The target is a flavodoxin-like domain-containing protein from Methanosarcinaceae, and the sequence used may be one domain of it.

Target sequence: MKTLVTYMSQTGNTKKIAEAIYEEITGEKDIKDIKDVSNFEGYDLVFVGFPVQQFNIPENVSEVVKENVAGKNIAFFMTHAVPEGTEAIHSWTGSCKDIAATGNYLGTFDCQGELAQPLIDRLLESDDPQMREFAQMGPSTKGQPDESRVQKAREFAKEIQAKVQ

Starting minibinder, 67 residues: SPEERRRLEEIAEAAVARAMREGREKGVPVDEERLREYYRKAIDLGLDEELLREFIDPLFQLIFANH

Co-folded model of the target and the binder:
Amino acid sequence: MKTLVTYMSQTGNTKKIAEAIYEEITGEKDIKDIKDVSNFEGYDLVFVGFPVQQFNIPENVSEVVKENVAGKNIAFFMTHAVPEGTEAIHSWTGSCKDIAATGNYLGTFDCQGELAQPLIDRLLESDDPQMREFAQMGPSTKGQPDESRVQKAREFAKEIQAKVQ
Amino acid sequence: SPEERRRLEEIAEAAVARAMREGREKGVPVDEERLREYYRKAIDLGLDEELLREFIDPLFQLIFANH
């Protein structure tokens, strides 16, 4: 059993979760930024992580998965701005399942991530009350993904690995 | 600079176009004028290309994901 943890990350939120999953996986394993992954050859289990774009999975992530998932065990992890339980999460999870159609889809983990601190700092300096309010009441609480969310990602990794052992 | 602003406006317009296309595909009404207003405010605030891109996705998700 050899496992790949691969991810796309822009602000570090998804990378933080990827590292937690990687730490929990036993046996032979690699962790790679998705830009360094051309195929899934040599891996029996693949974890794919990404930040959700406006409506969906980033196109580059979707293309790599569709081209390489056939016959592989695959699980996803995603970061987003919405509160836990938001209905759109089900739609994004469905998209993960769809792009993994030729493989063995095992599950999707999701959690909220914080806005990048430089963005927050800039928005807080605005004279426009809506921009300041967005920074304070915006897509994530400070400190997300927090320790509780990271621990849930570790439990997710254990659950997924158990399904293929 | 005027050149940087034109680039940022192109990024914003591409983001609006993507939102309108995907909203039509999913049957989700997207308020095009409201999106443009938010992106214009962000550009006027002085966000660079990186920060504008970081603003686009979470703003959309919070405003429109629950429609």

The site comprised target loops around T11, V52 to F55 and A81 to V82, and a largely helical stretch from L115 to M137. The three-helix binder met it mainly through helix 3. All structures and effects on binding described here were computed from models of the complex, and none was measured.

## Step 1: E54L+P58A+Q61E

Three swaps were made in binder helix 3. E54 had rested on target T11 and P58 on target L115, while Q61 hydrogen-bonded to the target backbone at V52 and A81. Predicted affinity rose, and this became the running best.

L54 still touched T11, and A58 met target F134. E61 settled against target H80, A81, V82 and W92, bonding to the backbone of A81 and V82. A carboxylate plausibly suited that loop's amides, though this step could not apportion the credit.

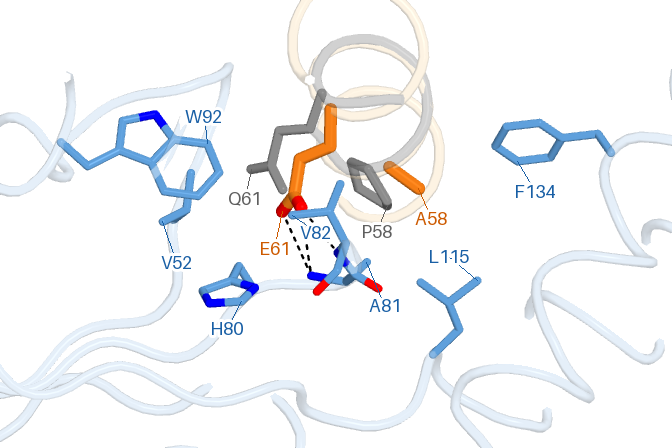
Q61E and P58A near target V52, H80, A81, V82, W92, L115 and F134, with old side chains gray, new ones orange and target residues blue. Dashes in these pictures mark polar contacts in a single prediction; the discussion ignores those that don't recur across predictions.

## Step 2: A58W

The new alanine in helix 3, which touched only target F134, became tryptophan. The calculation favored the swap, and it was carried forward. W58 reached target A81, L115 and M137 and hydrogen-bonded to the backbone of F134. The indole probably filled space left open by alanine while supplying a donor.

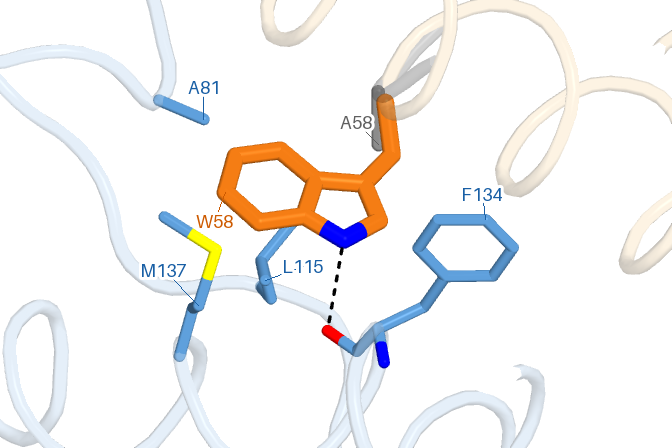
A58W with target A81, L115, F134 and M137.

## Step 3: G46W

Tryptophan replaced a glycine that grazed target R122 from the loop between binder helices 2 and 3. Predicted affinity fell sharply. W46 lay against target L119, R122 and L123, but binder L45 lost its backbone hydrogen bond to R122 and its contact with L123. The bulk may have distorted a turn that relied on glycine.

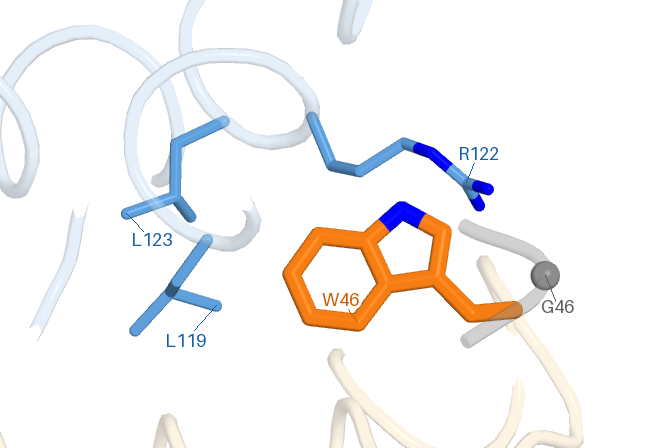
G46W with target L119, R122 and L123.

## Step 4: L51V

Binder L51, seated on target P118 and L119 from helix 3, was shortened to valine. This was strongly disfavored by the calculation, and no reliable binding mode emerged. Valine's shorter reach and poorer fit to a helix are possible reasons.

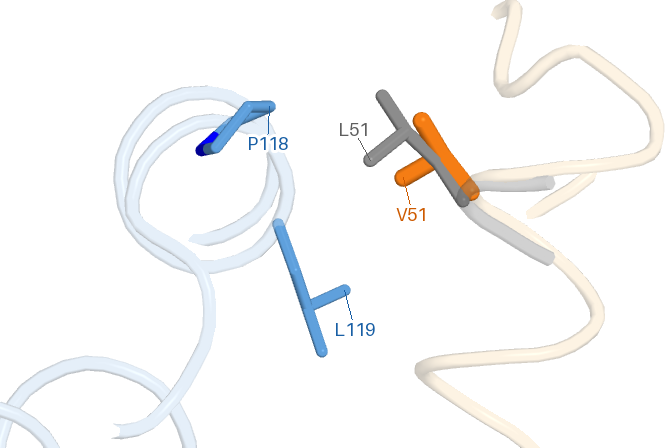
L51V with target P118 and L119.

## Step 5: G46P+I56A+L59P

The binder's loop residue G46 had brushed target R122, while I56 and L59 in helix 3 touched target Q54 and F134, respectively. Predicted affinity dropped steeply. The complex could not be modelled with confidence. Proline within helix 3 was a likely cause, but no swap was tested alone.

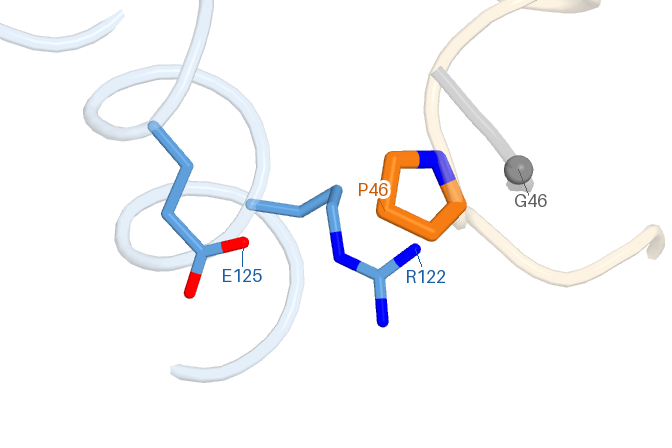
G46P, laid onto the earlier design's pose, with target R122 and E125.

## Step 6: L45S

In binder helix 2, L45 lay against target R122, L123 and S126, with its backbone bonded to R122. Serine brought a large fall in predicted affinity. S45 made only a hydrogen bond to S126, and binder W58 and E61 each lost a bond to the target backbone. One polar contact apparently could not replace leucine's nonpolar packing.

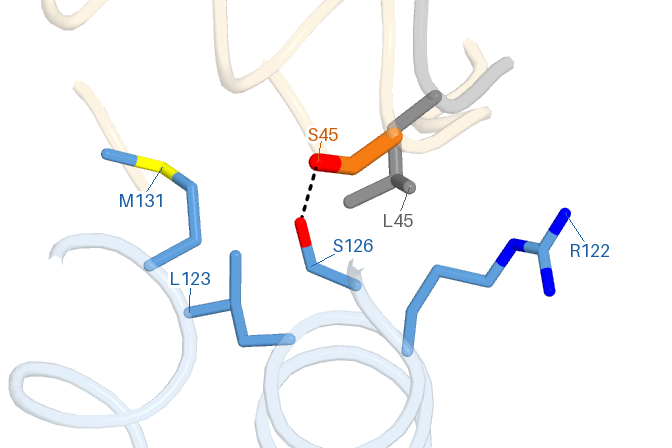
L45S with target R122, L123, S126 and M131.

## Step 7: L54E

Binder L54, next to target T11, reverted to the original glutamate. Predicted affinity fell. E54 turned toward target L115, A116 and L119 and bonded to the A116 backbone. Placing a charge among nonpolar groups probably cost more than that bond returned, which suggests that E54L had contributed in step 1.

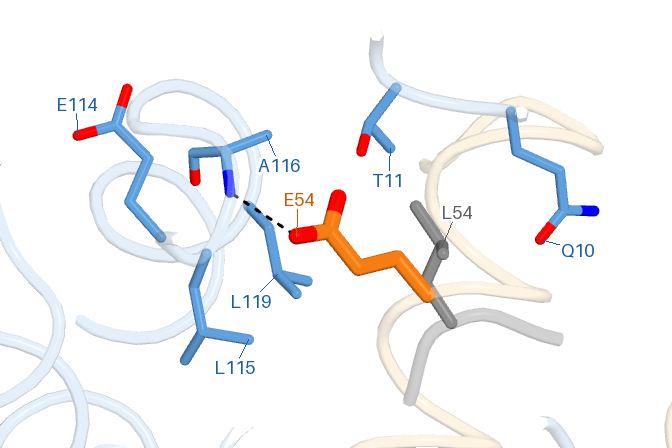
L54E with target T11, L115, A116 and L119.

## Step 8: E22L

In binder helix 1, E22 only skimmed target F55. Leucine was favored by the calculation and joined the running best. L22 sat against the F55 ring, likely a better partner for a hydrocarbon than for a carboxylate. Binder E61 also regained a contact with target W92 that had lapsed in step 2.

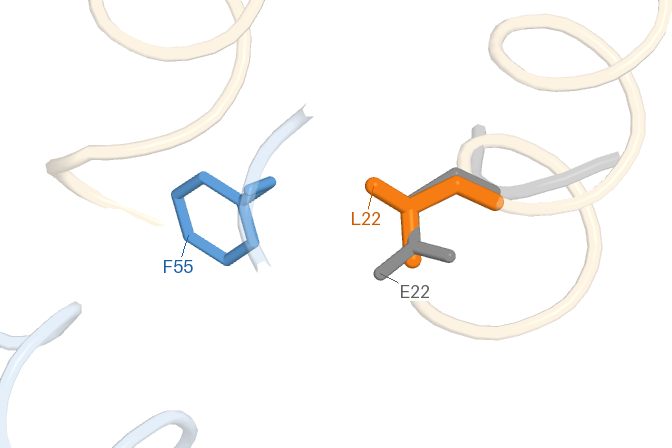
E22L with target F55.

## Step 9: L22G+E61K+A65R

Binder L22 had covered target F55, E61 had gripped the target's A81 loop, and A65 in helix 3 had touched target V82 and shared a backbone hydrogen bond with A88. The calculation heavily disfavored the combination.

G22 kept no stable contact, K61 merely brushed target F55 and A81, and R65 scarcely reached target M137. Three attachments weakened together, so any of them could have been responsible.

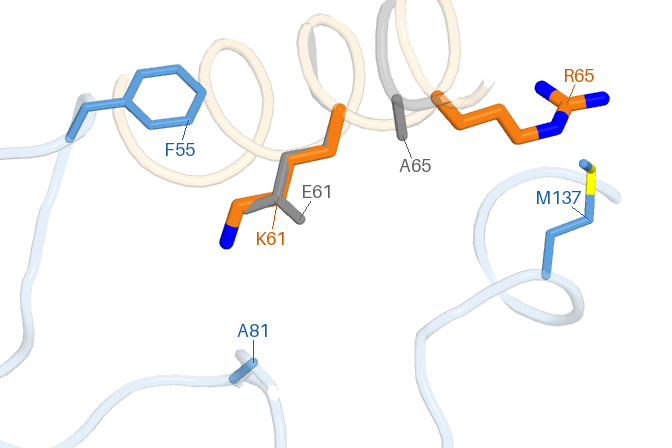
E61K and A65R with target F55, A81 and M137, the old binder laid onto the new pose.

## Step 10: A15T+L51W+F55M

In binder helix 1, A15 lightly touched target Q54. In helix 3, L51 met target P118 and L119, and the binder's own F55 nestled among target L119, L123, M131 and F134. Predicted affinity fell far below the running best, and the binder found no dependable placement. Crowding at 51 or loss of the ring at 55 might explain it, though neither was isolated.

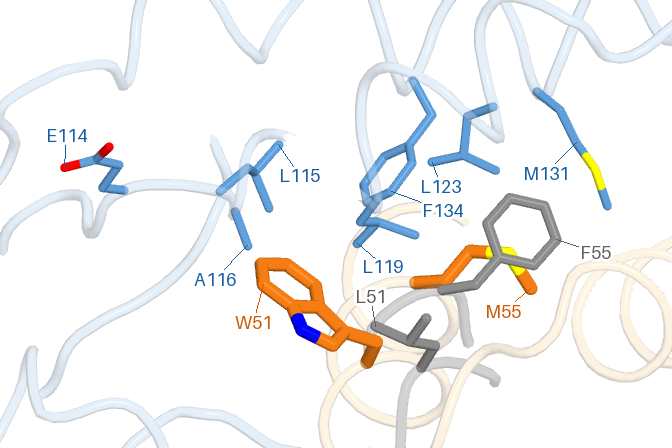
Binder swaps F55M and L51W with target L115, L119, L123, M131 and F134.

## Step 11: K41F

From binder helix 2, K41 lay along target D128 and M131 and formed a salt bridge with D128. Phenylalanine was strongly disfavored by the calculation. Its ring touched both residues but could not pair with the acid, a likely reason for the loss. Farther away, binder E61 slipped from target H80 and W92.

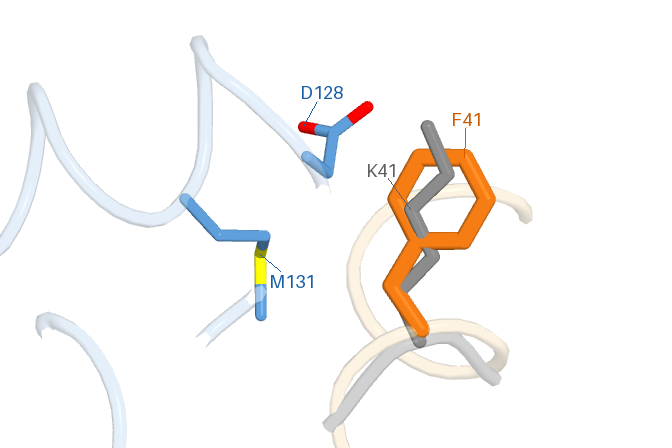
K41F with target D128 and M131.

## Step 12: Y38H

Binder Y38, also in helix 2, spanned target Q130, M131 and F134. With histidine, predicted affinity fell. H38 retained only F134, and a new bond from binder R18 to the target Q54 backbone did not compensate. The smaller, more polar ring probably covered the patch less well.

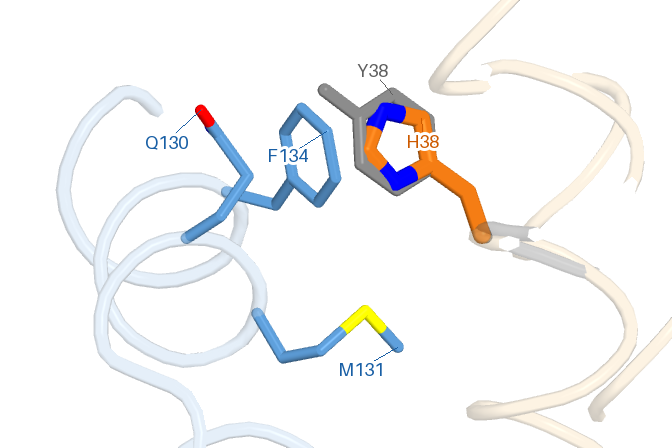
Y38H with target Q130, M131 and F134.

## Step 13: D57Q

D57 in binder helix 3 touched target Q53 and hydrogen-bonded to the backbone of Q54. Predicted affinity fell markedly with glutamine. Q57 bonded to the target backbone at V52 instead, while binder E61 lost its bond to target V82 and its contact with W92. The longer, neutral side chain may have shifted the helix against both target loops.

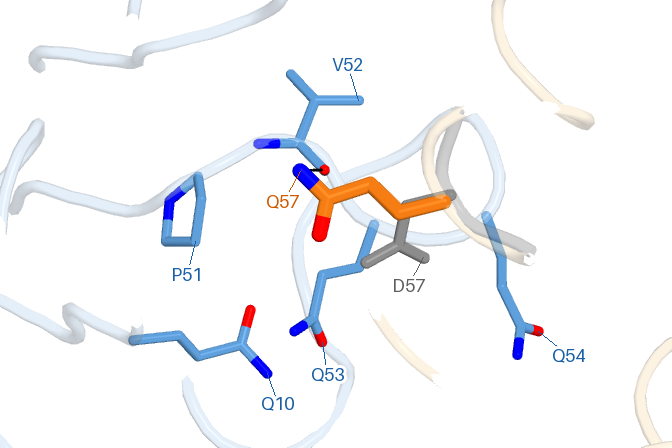
D57Q with target V52, Q53 and Q54.

## Step 14: E61K

The charge of binder E61 was reversed on its own, where it met target H80, A81, V82 and W92. The calculation disfavored this by a wide margin. K61 touched only A81 and made neither backbone bond, presumably because lysine cannot accept hydrogen bonds from amides. This swap alone could therefore have caused a large fall in step 9.

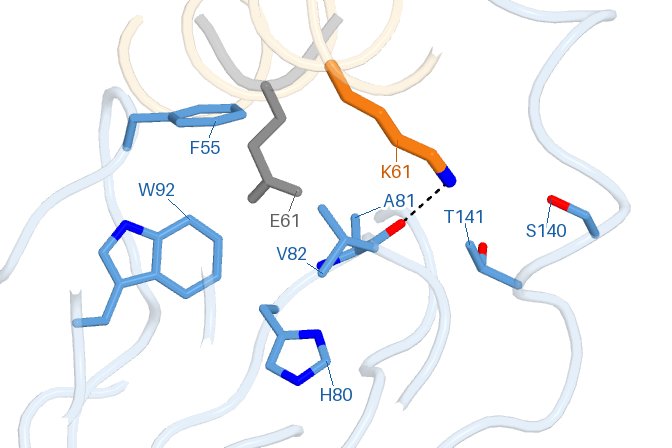
E61K with target H80, A81, V82 and W92.

## Step 15: E61G

Glycine removed the same binder side chain, which had bonded to target A81 and V82. Predicted affinity again fell steeply. G61 had only a glancing contact with target F55. Since no positive charge was added, losing the glutamate's contacts seemed sufficient, although glycine may also have loosened the helix.

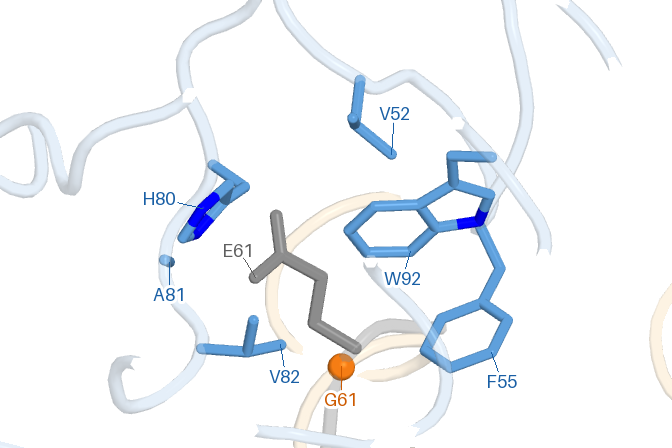
E61G with target F55, H80, A81, V82 and W92.

## Step 16: Y38E+L51Y+D57E

Binder Y38 had covered target Q130, M131 and F134, L51 had met target P118 and L119, and D57 had engaged target Q53 and Q54. The trio was strongly disfavored by the calculation. With no trustworthy model of the complex, contacts could not explain the result, but other single swaps at all three positions had already lowered predicted affinity.

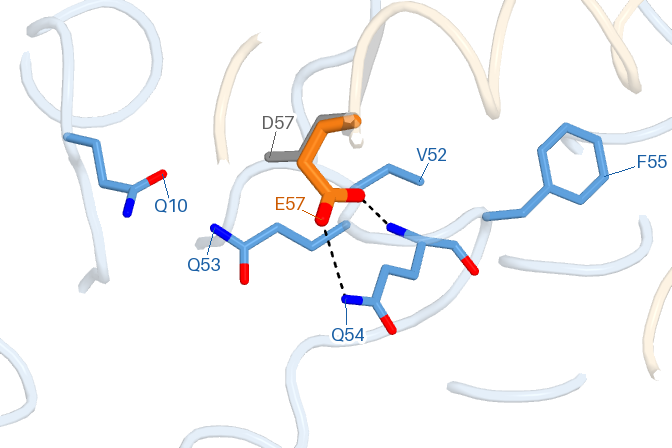
D57E with target Q10, V52, Q53, Q54 and F55.

## The resulting design

The overall best came from step 8 and carried E22L+E54L+P58W+Q61E. Its predicted affinity was far above that of the start, and its interface was modelled with confidence.

Final sequence: SPEERRRLEEIAEAAVARAMRLGREKGVPVDEERLREYYRKAIDLGLDEELLRLFIDWLFELIFANH

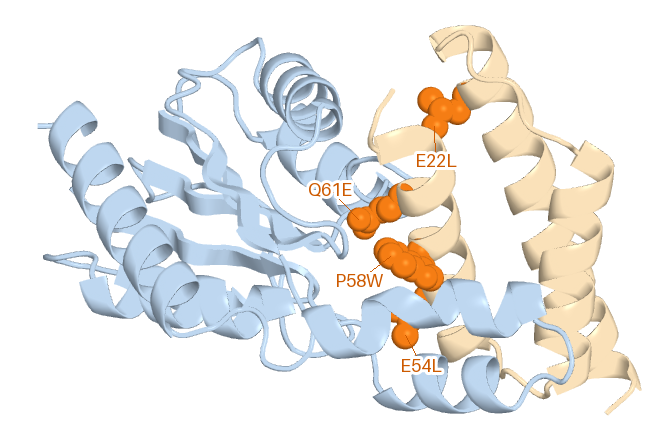
The whole final complex, with the target pale blue, the binder pale orange and side chains that differ from the start as orange spheres.

The predictions favored nonpolar coverage of the target surface from L115 to M137, supplied by leucines at binder positions 45 and 51 and the aromatic rings of Y38, F55 and W58. They also preferred leucine to glutamate at binder 22 and 54, facing target F55 and T11. Around this packing they favored three charged binder residues: E61 at the target's A81 and V82 backbone, D57 at its Q54 backbone, and K41 opposite its D128.

The calculations argued against removing those charges, shrinking binder Y38, L45 or L51, or putting bulk in place of G46. Proline within helix 3 also looked risky, though it was tried only alongside other swaps.